# A nanobody against ribosomal protein bS20

The target is small ribosomal subunit protein bS20 from Candidatus Gottesmanbacteria.

Target sequence: MPITKQAIKKMRSDRRRTDRNANTRESVRSAVKLVRKSPNAKNLAKAFMMLDKATNRHVIHKNTSARLKTRLSKLAKFV

Starting nanobody, numbered sequentially along the chain: QVQLVESGGGLVQAGGSLRLSCAASGRTSSIKVMGWFRQAPGKEREIVGAIIIAWNIKYYADSVRGRVTISRDYAQNTVYLQMNSLKPEDTAVYYCAAATRFEPGEYRPPSEYDYWGQGTQVTVSS

In silico complex, binder last:
């Protein structure tokens, strides 16, 4: 089955979007892990920044981001 | 241009409470971090606590942890420092400060803040 030029263009666009989304997910995971390991205001702020970025990119749902922000805030409270 | 005005200082007996206010005016939308500092005679200016405005993230110096609370009135562009269980060693001039650029950090050094109030005296007697 021959691959058209349109199919090749779509495959390249899909790969770039997949790569960006994977990088965004990894940045969130890493920032969240750091808050859990070392709960402080600096790490919390970075995690919130990454969660907002991920929400804006539609990599995670806003409700998921909001729940995680609440949980992380409780960890960093009064460190 | 941002202007900061502290108020609420005064004389209080040990064990008492005091609430300081920092009213911000001018380009207040540019403010990313508000900090409270203090300076006792013969000592360096030290952080008391700070708030990161975008996310309402707060932190406090170890010397005051559990005795102070930072809160914010969004309608009035005012940040408060509630101080409880005051001790004579809390005697100092208290300063409000604002930073207009944010990078994740601790915001402990005074050099990270762009604007400063004139200060308000807090005196805690035995």
């Amino acid at each position: 089955m021959p691959i058209t030029k349109q199919a090749i263009k779509k495959m390249r666009s899909d790969r770039r979007r997949t790569d960006r989304n994977a990088n965004t997910r990894e940045s969130v995971r890493s920032a969240v892990k750091l808050v859990r390991k070392s709960p402080n205001a600096k790490n919390l702020a970075k995690a919130f920044m990454m969660l907002d970025k991920a929400t804006n990119r539609h990599v995670i749902h806003k409700n998921t981001s909001a729940r995680l922000k609440t949980r992380l805030s409780k960890l960093a409270k009064f460190v | 241009q941002v202007q900061l005005v502290e108020s609420g200082g005064g004389l209080v007996q040990a064990g008492g409470s005091l609430r300081l206010s920092c009213a911000a005016s001018g380009r207040t939308s540019s403010i990313k971090v508000m900090g409270w500092f203090r300076q006792a005679p013969g000592k360096e200016r030290e952080i008391v606590g700070a708030i990161i405005i975008a996310w309402n993230i707060k932190y406090y110096a170890d010397s005051v942890r559990g005795r102070v609370t930072i809160s914010r009135d969004y309608a009035q562009n005012t940040v408060y420092l509630q101080m409880n269980s005051l001790k004579p060693e809390d005697t100092a001039v208290y300063y409000c400060a604002a930073a207009t650029r944010f990078e994740p950090g601790e915001y402990r050094p005074p050099s990270e803040y762009d604007y400063w109030g004139q200060g308000t005296q807090v005196t805690v007697s035995s």

Nothing here rests on measurement; every structure and outcome is a prediction.

## Trial 1. Positions 52, 57 and 105

The binder receives proline in place of Ile52, lysine in place of Ile57 and isoleucine in place of Gly105. Ile57, in CDR2, rests against target Ala41, Leu44, Ala45 and Phe48, while the other two only graze the target. Set against the parent sequence, the variant has far inferior predicted binding, and no reliable bound arrangement emerges. A charge on that nonpolar patch is a plausible cause, although proline could also distort the loop.

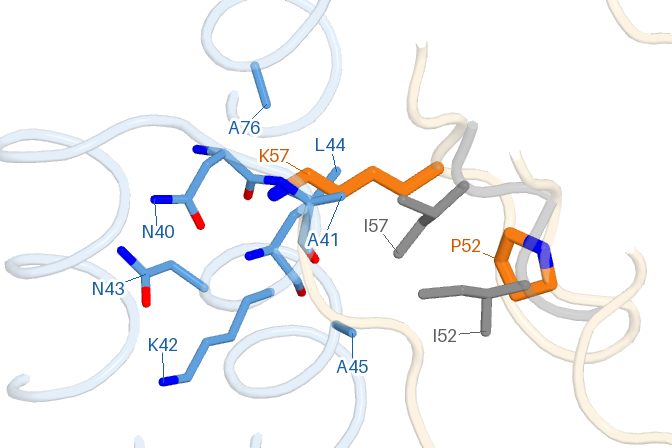
Lysine in place of Ile57 and proline in place of Ile52, overlaid on the parent pose, with old side chains gray, new ones orange and target residues, including Ala41, Leu44 and Ala45, blue. The close-ups each come from a single predicted structure, whose polar contacts are dashed; the description keeps to bonds found in a majority of the models.

## Trial 2. Position 107

The mutation is phenylalanine in place of Tyr107, a CDR3 residue with no lasting target contact. Modeling suggests that the binder gains affinity, and the mutation is carried forward. Phe107 lies against target Lys42. Without its hydroxyl, the ring probably settles more easily along the hydrocarbon part of the lysine.

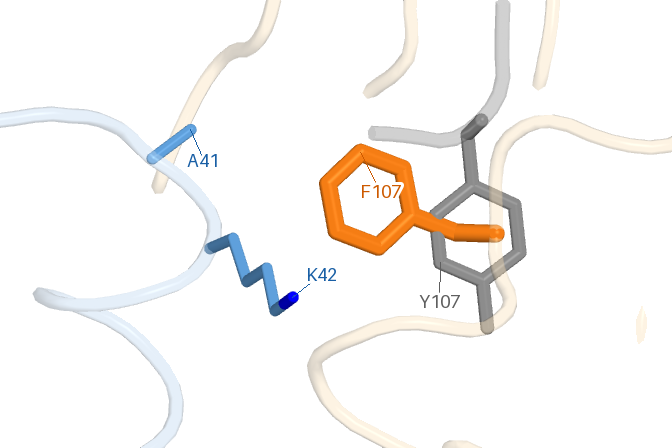
Phenylalanine in place of Tyr107, with target Ala41 and Lys42.

## Trial 3. Positions 59 and 107

Arginine in place of Tyr59 and tryptophan in place of Phe107 alter the rings that meet target Ala41 and Lys42, respectively. The variant is predicted to bind far less avidly than the parent sequence, and its position on the target is uncertain. Arginine may be repelled by target Lys42, or the larger ring may not fit.

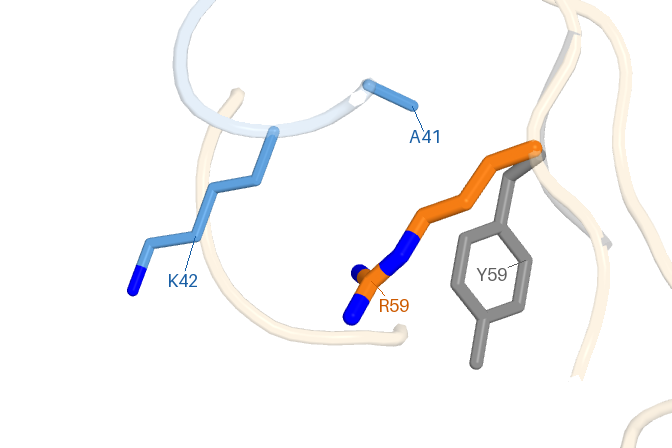
Arginine in place of Tyr59, overlaid on the parent pose beside target Ala41 and Lys42.

## Trial 4. Position 104

This trial puts histidine in place of Pro104, which sits against target Lys46 and Met49. Following the mutation, the modeled complex is less stable. His104 merely brushes target Met49, and new packing between binder Trp55 and target Asp52 does not compensate. Proline probably supplies both a compact nonpolar surface and a restraint on the CDR3 backbone.

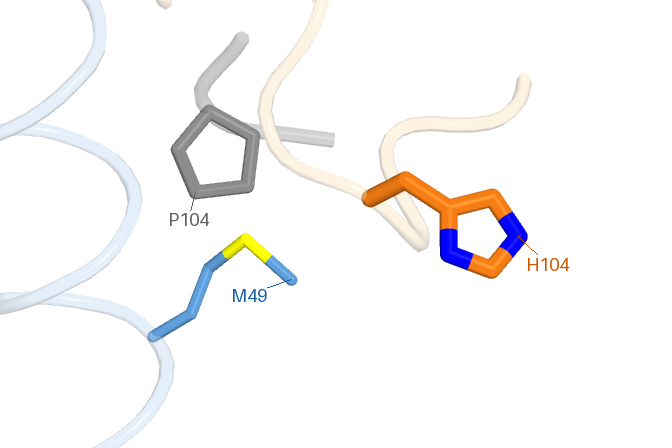
Histidine in place of Pro104 near target Met49, with the parent binder overlaid on the new pose.

## Trial 5. Positions 55, 59 and 107

The mutations are tyrosine in place of Trp55, phenylalanine in place of Tyr59 and aspartate in place of Phe107. Trp55 covers target Ala45, Phe48 and Met49 and hydrogen-bonds to Asp52; the other rings meet target Ala41 and Lys42. Compared with the parent sequence, computed binding is far inferior, with no dependable pose. Shrinking one ring and removing another may sacrifice too much nonpolar surface.

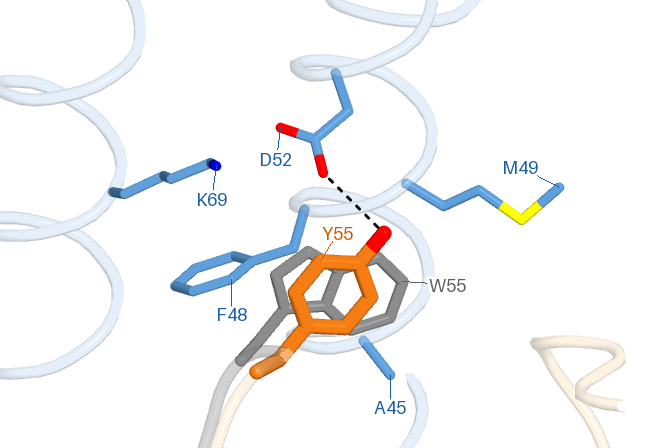
Tyrosine in place of Trp55, with target Ala45, Phe48, Met49, Asp52 and Lys69.

## Trial 6. Positions 102, 105 and 107

CDR3 takes serine in place of Phe102, arginine in place of Gly105 and tyrosine in place of Phe107. Phe102 contacts target Ala45, while Gly105 skims target Lys42 and Phe107 leans on it. Modeling suggests a large loss of affinity and leaves the binding geometry unresolved. Tyrosine undoes the mutation of trial 2, and arginine may add repulsion near the target's lysines.

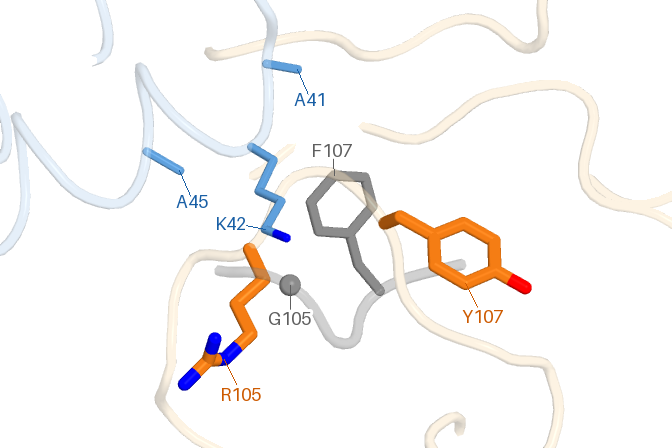
Tyrosine in place of Phe107 and arginine in place of Gly105, overlaid on the parent pose near target Ala41, Lys42 and Ala45.

## Trial 7. Positions 52, 57 and 59

CDR2 takes arginine in place of Ile52, methionine in place of Ile57 and phenylalanine in place of Tyr59. Ile52 grazes target Ala45, Ile57 covers the nonpolar patch, and Tyr59 meets target Ala41. The variant is expected to bind far less avidly than the parent sequence and cannot be placed reliably. A bulky charge beside the patch, or a more flexible chain on it, could be responsible.

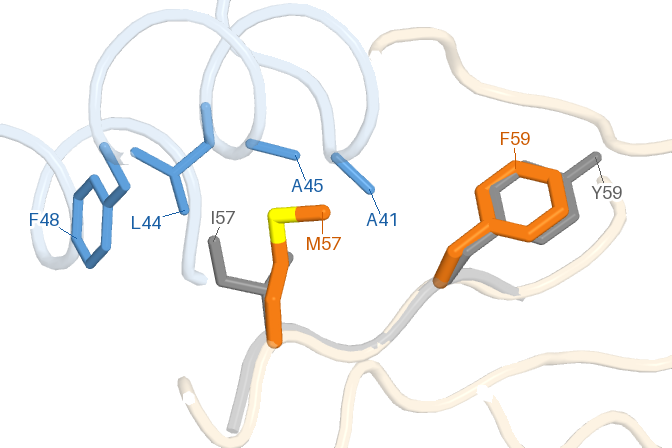
Methionine in place of Ile57 and phenylalanine in place of Tyr59, overlaid on the parent pose against target Ala41, Leu44, Ala45 and Phe48.

## Trial 8. Positions 55, 57 and 59

Leucine in place of Trp55, histidine in place of Ile57 and alanine in place of Tyr59 change side chains that together span the target helix from Ala41 to Asp52. Following these mutations, the complex is predicted to be much less stable. No trustworthy pose remains, probably because so much fitted nonpolar surface changes at once.

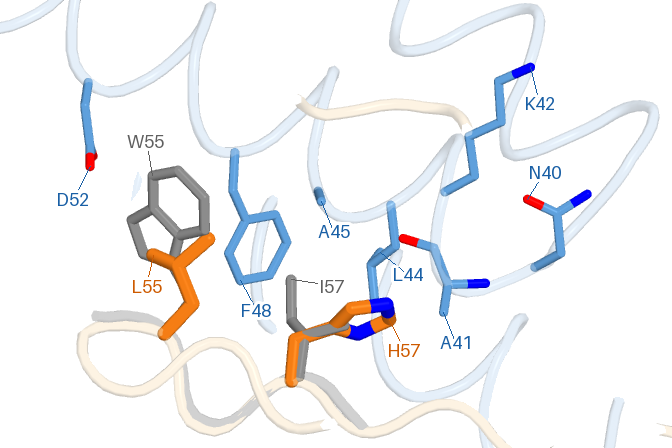
Histidine in place of Ile57 and leucine in place of Trp55, overlaid on the parent pose near target Leu44, Ala45, Phe48 and Asp52.

## Trial 9. Position 105

The binder carries glutamate in place of Gly105, which lightly touches target Lys42. Set against the parent sequence, its predicted binding is indistinguishable, and glycine stays. Glu105 only skims target Lys42 and Lys46. The site appears to have room for an acid, but this one forms no steady salt bridge.

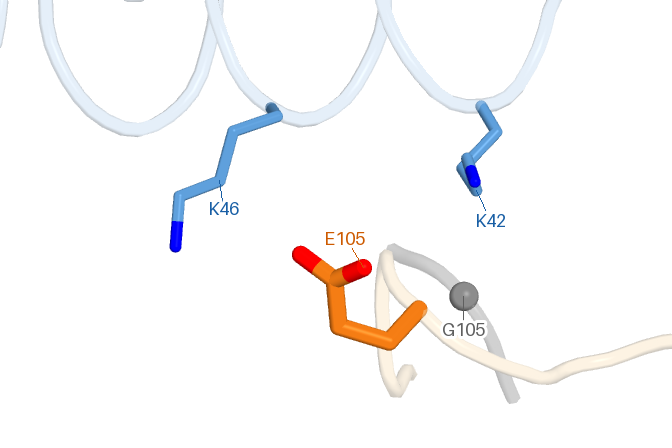
Glutamate in place of Gly105, with target Lys42 and Lys46.

## Trial 10. Positions 58 and 108

This trial pairs leucine in place of Lys58, which grazes target Ala41, with aspartate in place of Arg108, which has no persistent contact. Modeling suggests a gain in affinity, and both mutations enter the parent sequence. Asp108 forms a salt bridge with target Lys42, which binder Tyr59 now also contacts, while Leu58 stays marginal. The bridge is an attractive explanation, but both mutations remove positive charge near a basic surface, and their contributions cannot be separated.

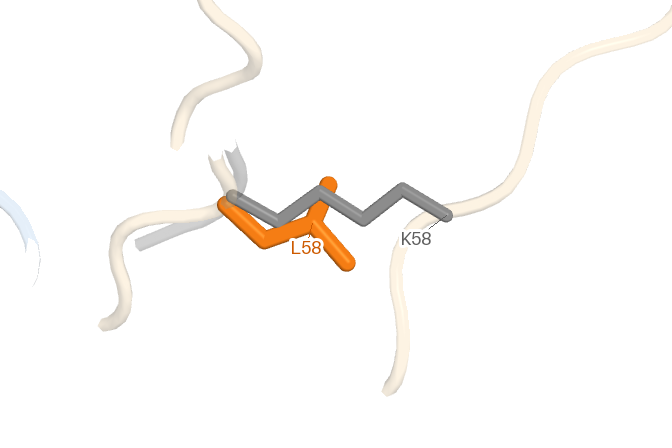
Leucine in place of Lys58, with no target residue near enough to be drawn.

## Trial 11. Position 105

The mutation is aspartate in place of Gly105, still in glancing contact with target Lys42. The variant is predicted to bind about as well as the parent sequence and is not retained. Asp105 does form a salt bridge with target Lys46. The cost of stripping water from the charges, or of losing glycine's backbone freedom, may offset the attraction.

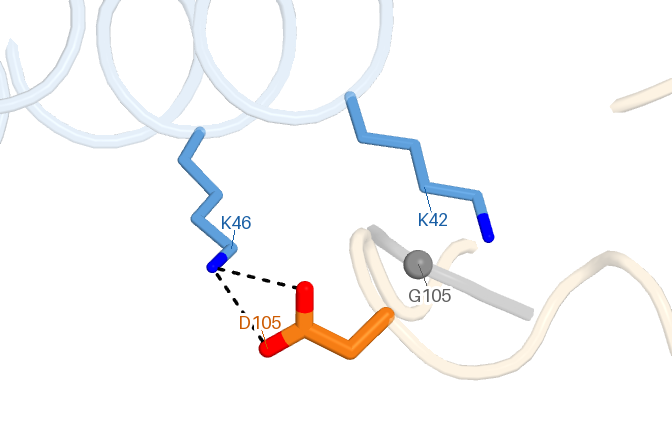
Aspartate in place of Gly105, with target Lys42 and Lys46.

## Trial 12. Position 53

CDR2 receives leucine in place of Ile53, which makes no sustained target contact. Following the mutation, the modeled complex is about equally stable, and isoleucine stays. Leu53 likewise leaves the target alone, so this exchange of isomers presumably changes little at the interface.

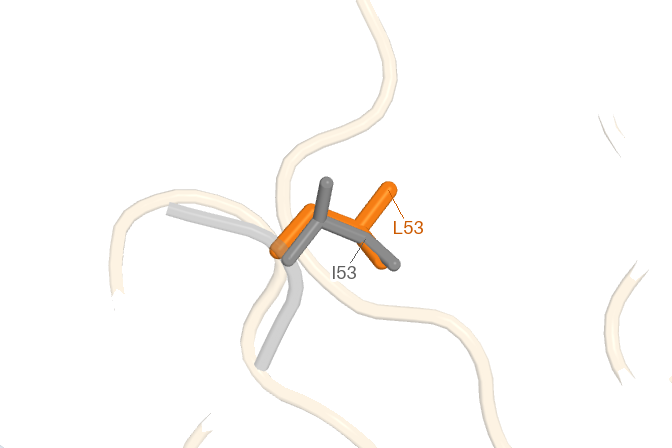
Leucine in place of Ile53, with no target residue within drawing range.

## Trial 13. Positions 57 and 59

The binder takes leucine in place of Ile57, which contacts target Ala41, Leu44, Ala45 and Phe48, and serine in place of Tyr59, which contacts target Ala41 and Lys42. Against the parent sequence, predicted binding is far inferior. Leu57 keeps only target Leu44 and Ala45, and Ser59 scarcely reaches target Ala41. Isoleucine's branching and tyrosine's broad ring may both matter, though neither is tested alone.

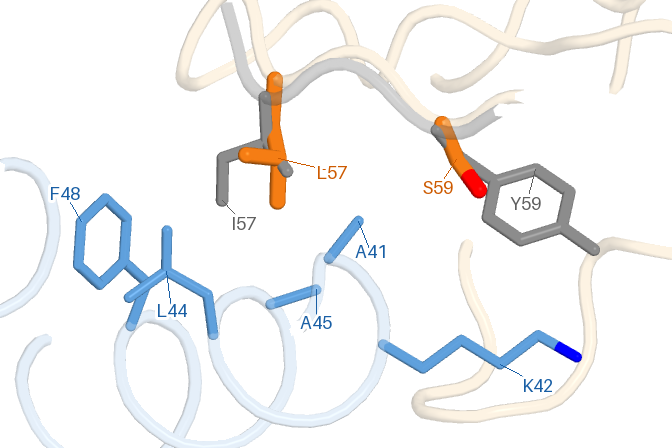
Leucine in place of Ile57 and serine in place of Tyr59, with target Ala41, Lys42, Leu44, Ala45 and Phe48.

## Trial 14. Positions 57, 59 and 105

The mutations are glycine in place of Ile57, phenylalanine in place of Tyr59 and tryptophan in place of Gly105. The first two positions cover the nonpolar patch and its edge, and the third brushes target Lys42. Modeling suggests a large loss of affinity, with no credible bound structure. Glycine probably leaves the patch uncovered, and tryptophan may crowd CDR3.

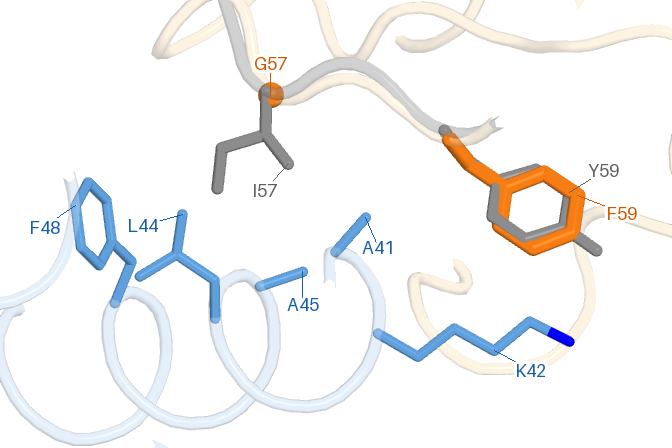
Glycine in place of Ile57 and phenylalanine in place of Tyr59, overlaid on the parent pose near target Ala41, Leu44, Ala45 and Phe48.

## Trial 15. Positions 102, 105 and 106

CDR3 receives leucine in place of Phe102, aspartate in place of Gly105 and arginine in place of Glu106. Phe102 rests on target Ala45 and Met49, Gly105 grazes target Lys42, and Glu106 has no steady partner on the target. The variant is expected to bind more avidly than the parent sequence, and all three mutations are carried forward.

Asp105 lies against target Lys46 and forms a salt bridge with it, and binder Pro104 gains contact with target Ala45. Leu102 and Arg106 make no lasting contact, and binder Tyr59 releases target Lys42. Since aspartate alone is neutral in trial 11, the gain seems to need at least one of its companions, perhaps through a shift in the loop.

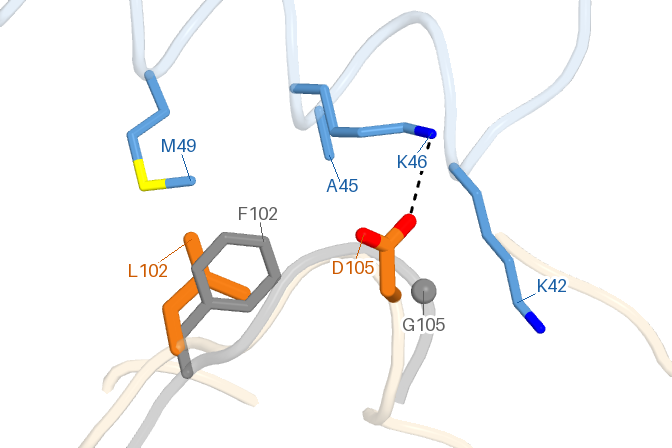
Leucine in place of Phe102 and aspartate in place of Gly105, with target Lys42, Ala45, Lys46 and Met49.

## Trial 16. Positions 58 and 107

This trial puts alanine in place of Leu58, which skims target Ala41, and tyrosine in place of Phe107, which leans on target Lys42. Following these mutations, the computed complex is much less stable. Both new residues keep those contacts, but binder Tyr59 shifts from target Ala41 to Lys42. An unfavorable hydroxyl at 107 would agree with trial 2, although alanine may contribute and the contacts hardly explain so large a loss.

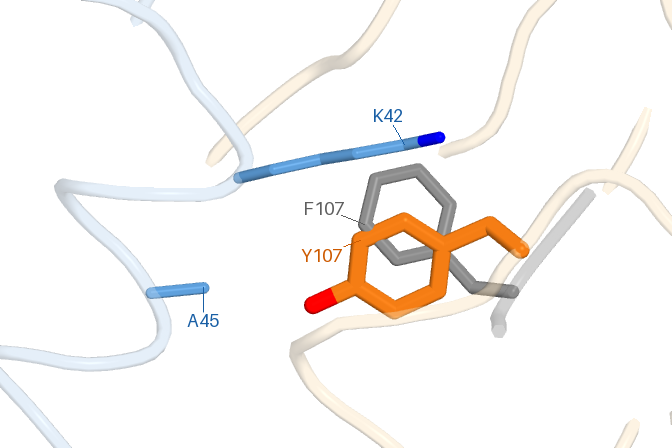
Tyrosine in place of Phe107, with target Lys42 and Ala45.

## Trial 17. Positions 59 and 105

Leucine in place of Tyr59 alters a contact with target Ala41, and asparagine in place of Asp105 alters the partner of target Lys46. Set against the parent sequence, the variant has far inferior predicted binding and no well-defined pose. A neutral amide cannot form the salt bridge, and leucine may substitute poorly for the flat ring.

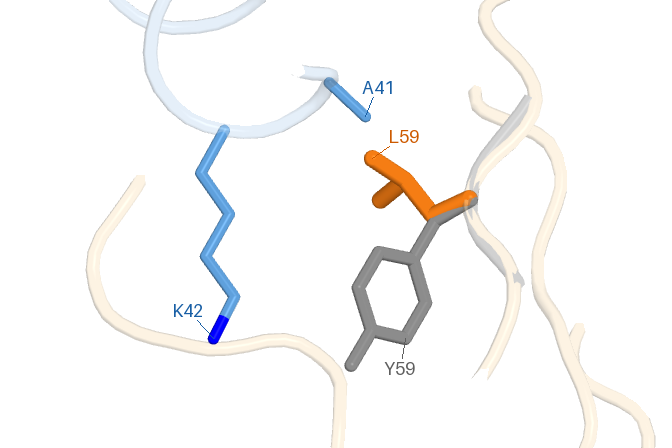
Leucine in place of Tyr59, overlaid on the parent pose beside target Ala41 and Lys42.

## Trial 18. Positions 29 and 54

The binder carries aspartate in place of Ser29 in CDR1 and lysine in place of Ala54 in CDR2, where neither old residue steadily touches the target. Modeling suggests about the same affinity, and the parent sequence stands. Lys54 forms a salt bridge with target Asp52, while Asp29 stays out of contact. As in trial 11, the ion pair may only repay its cost in lost hydration.

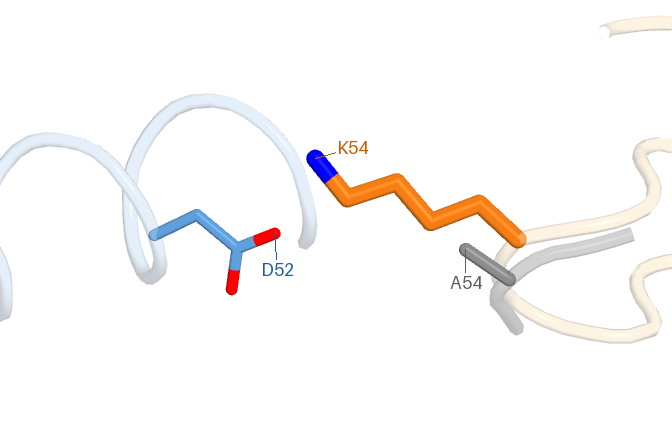
Lysine in place of Ala54, with target Asp52.

## Trial 19. Positions 55, 105 and 108

The mutations are tyrosine in place of Trp55, glycine in place of Asp105 and tyrosine in place of Asp108. Trp55 engages target Ala45, Phe48, Met49 and Asp52, and the aspartates pair with target Lys46 and Lys42. The variant is predicted to bind far less avidly than the parent sequence. Tyr55 keeps the hydrogen bond and most of the packing but loses target Ala45, and both salt bridges disappear. The lost charge pairing is a likely cause, with the smaller ring possibly adding to it.

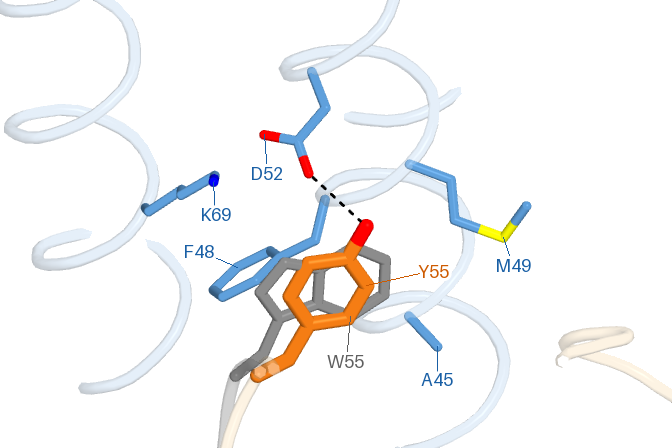
Tyrosine in place of Trp55, with target Ala45, Phe48, Met49, Asp52 and Lys69.

## The final design and what the target favors

The best design comes from trial 15. Relative to the start, it carries Leu58, Leu102, Asp105, Arg106, Phe107 and Asp108. Its predicted binding is far better, although confidence in the modeled interface is moderate.

Final sequence: QVQLVESGGGLVQAGGSLRLSCAASGRTSSIKVMGWFRQAPGKEREIVGAIIIAWNILYYADSVRGRVTISRDYAQNTVYLQMNSLKPEDTAVYYCAAATRLEPDRFDPPSEYDYWGQGTQVTVSS

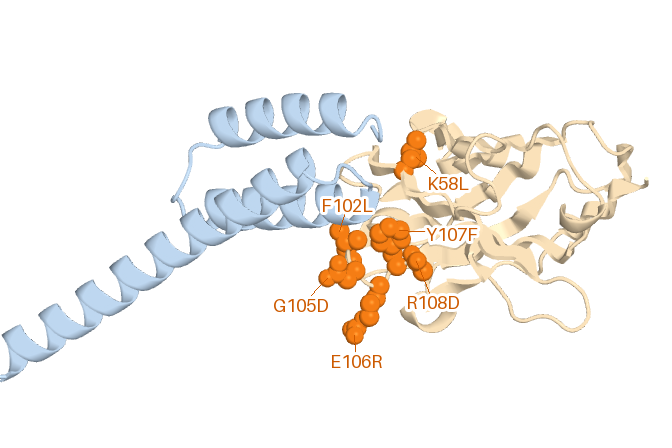
The whole final complex, with the target pale blue, the binder pale orange and side chains that differ from the start as orange spheres.

The predictions favor a binder that covers the nonpolar face of the target helix and pairs acids with the lysines beside it. In CDR2, this means tryptophan at 55 over target Ala45, Phe48 and Met49, with a hydrogen bond to Asp52; isoleucine at 57 on target Ala41, Leu44, Ala45 and Phe48; and tyrosine at 59 against target Ala41. Every variant that alters these positions fares far worse, although each carries several mutations.

In CDR3, single mutations support proline at 104 against target Lys46 and Met49, and phenylalanine over tyrosine at 107 against target Lys42. Aspartates at 105 and 108, paired with target Lys46 and Lys42, are favored in combination with other changes. The predictions argue against trimming or reshaping the nonpolar contacts, placing positive charge at binder positions facing the patch or its lysines, and assuming that an added salt bridge is enough to raise affinity.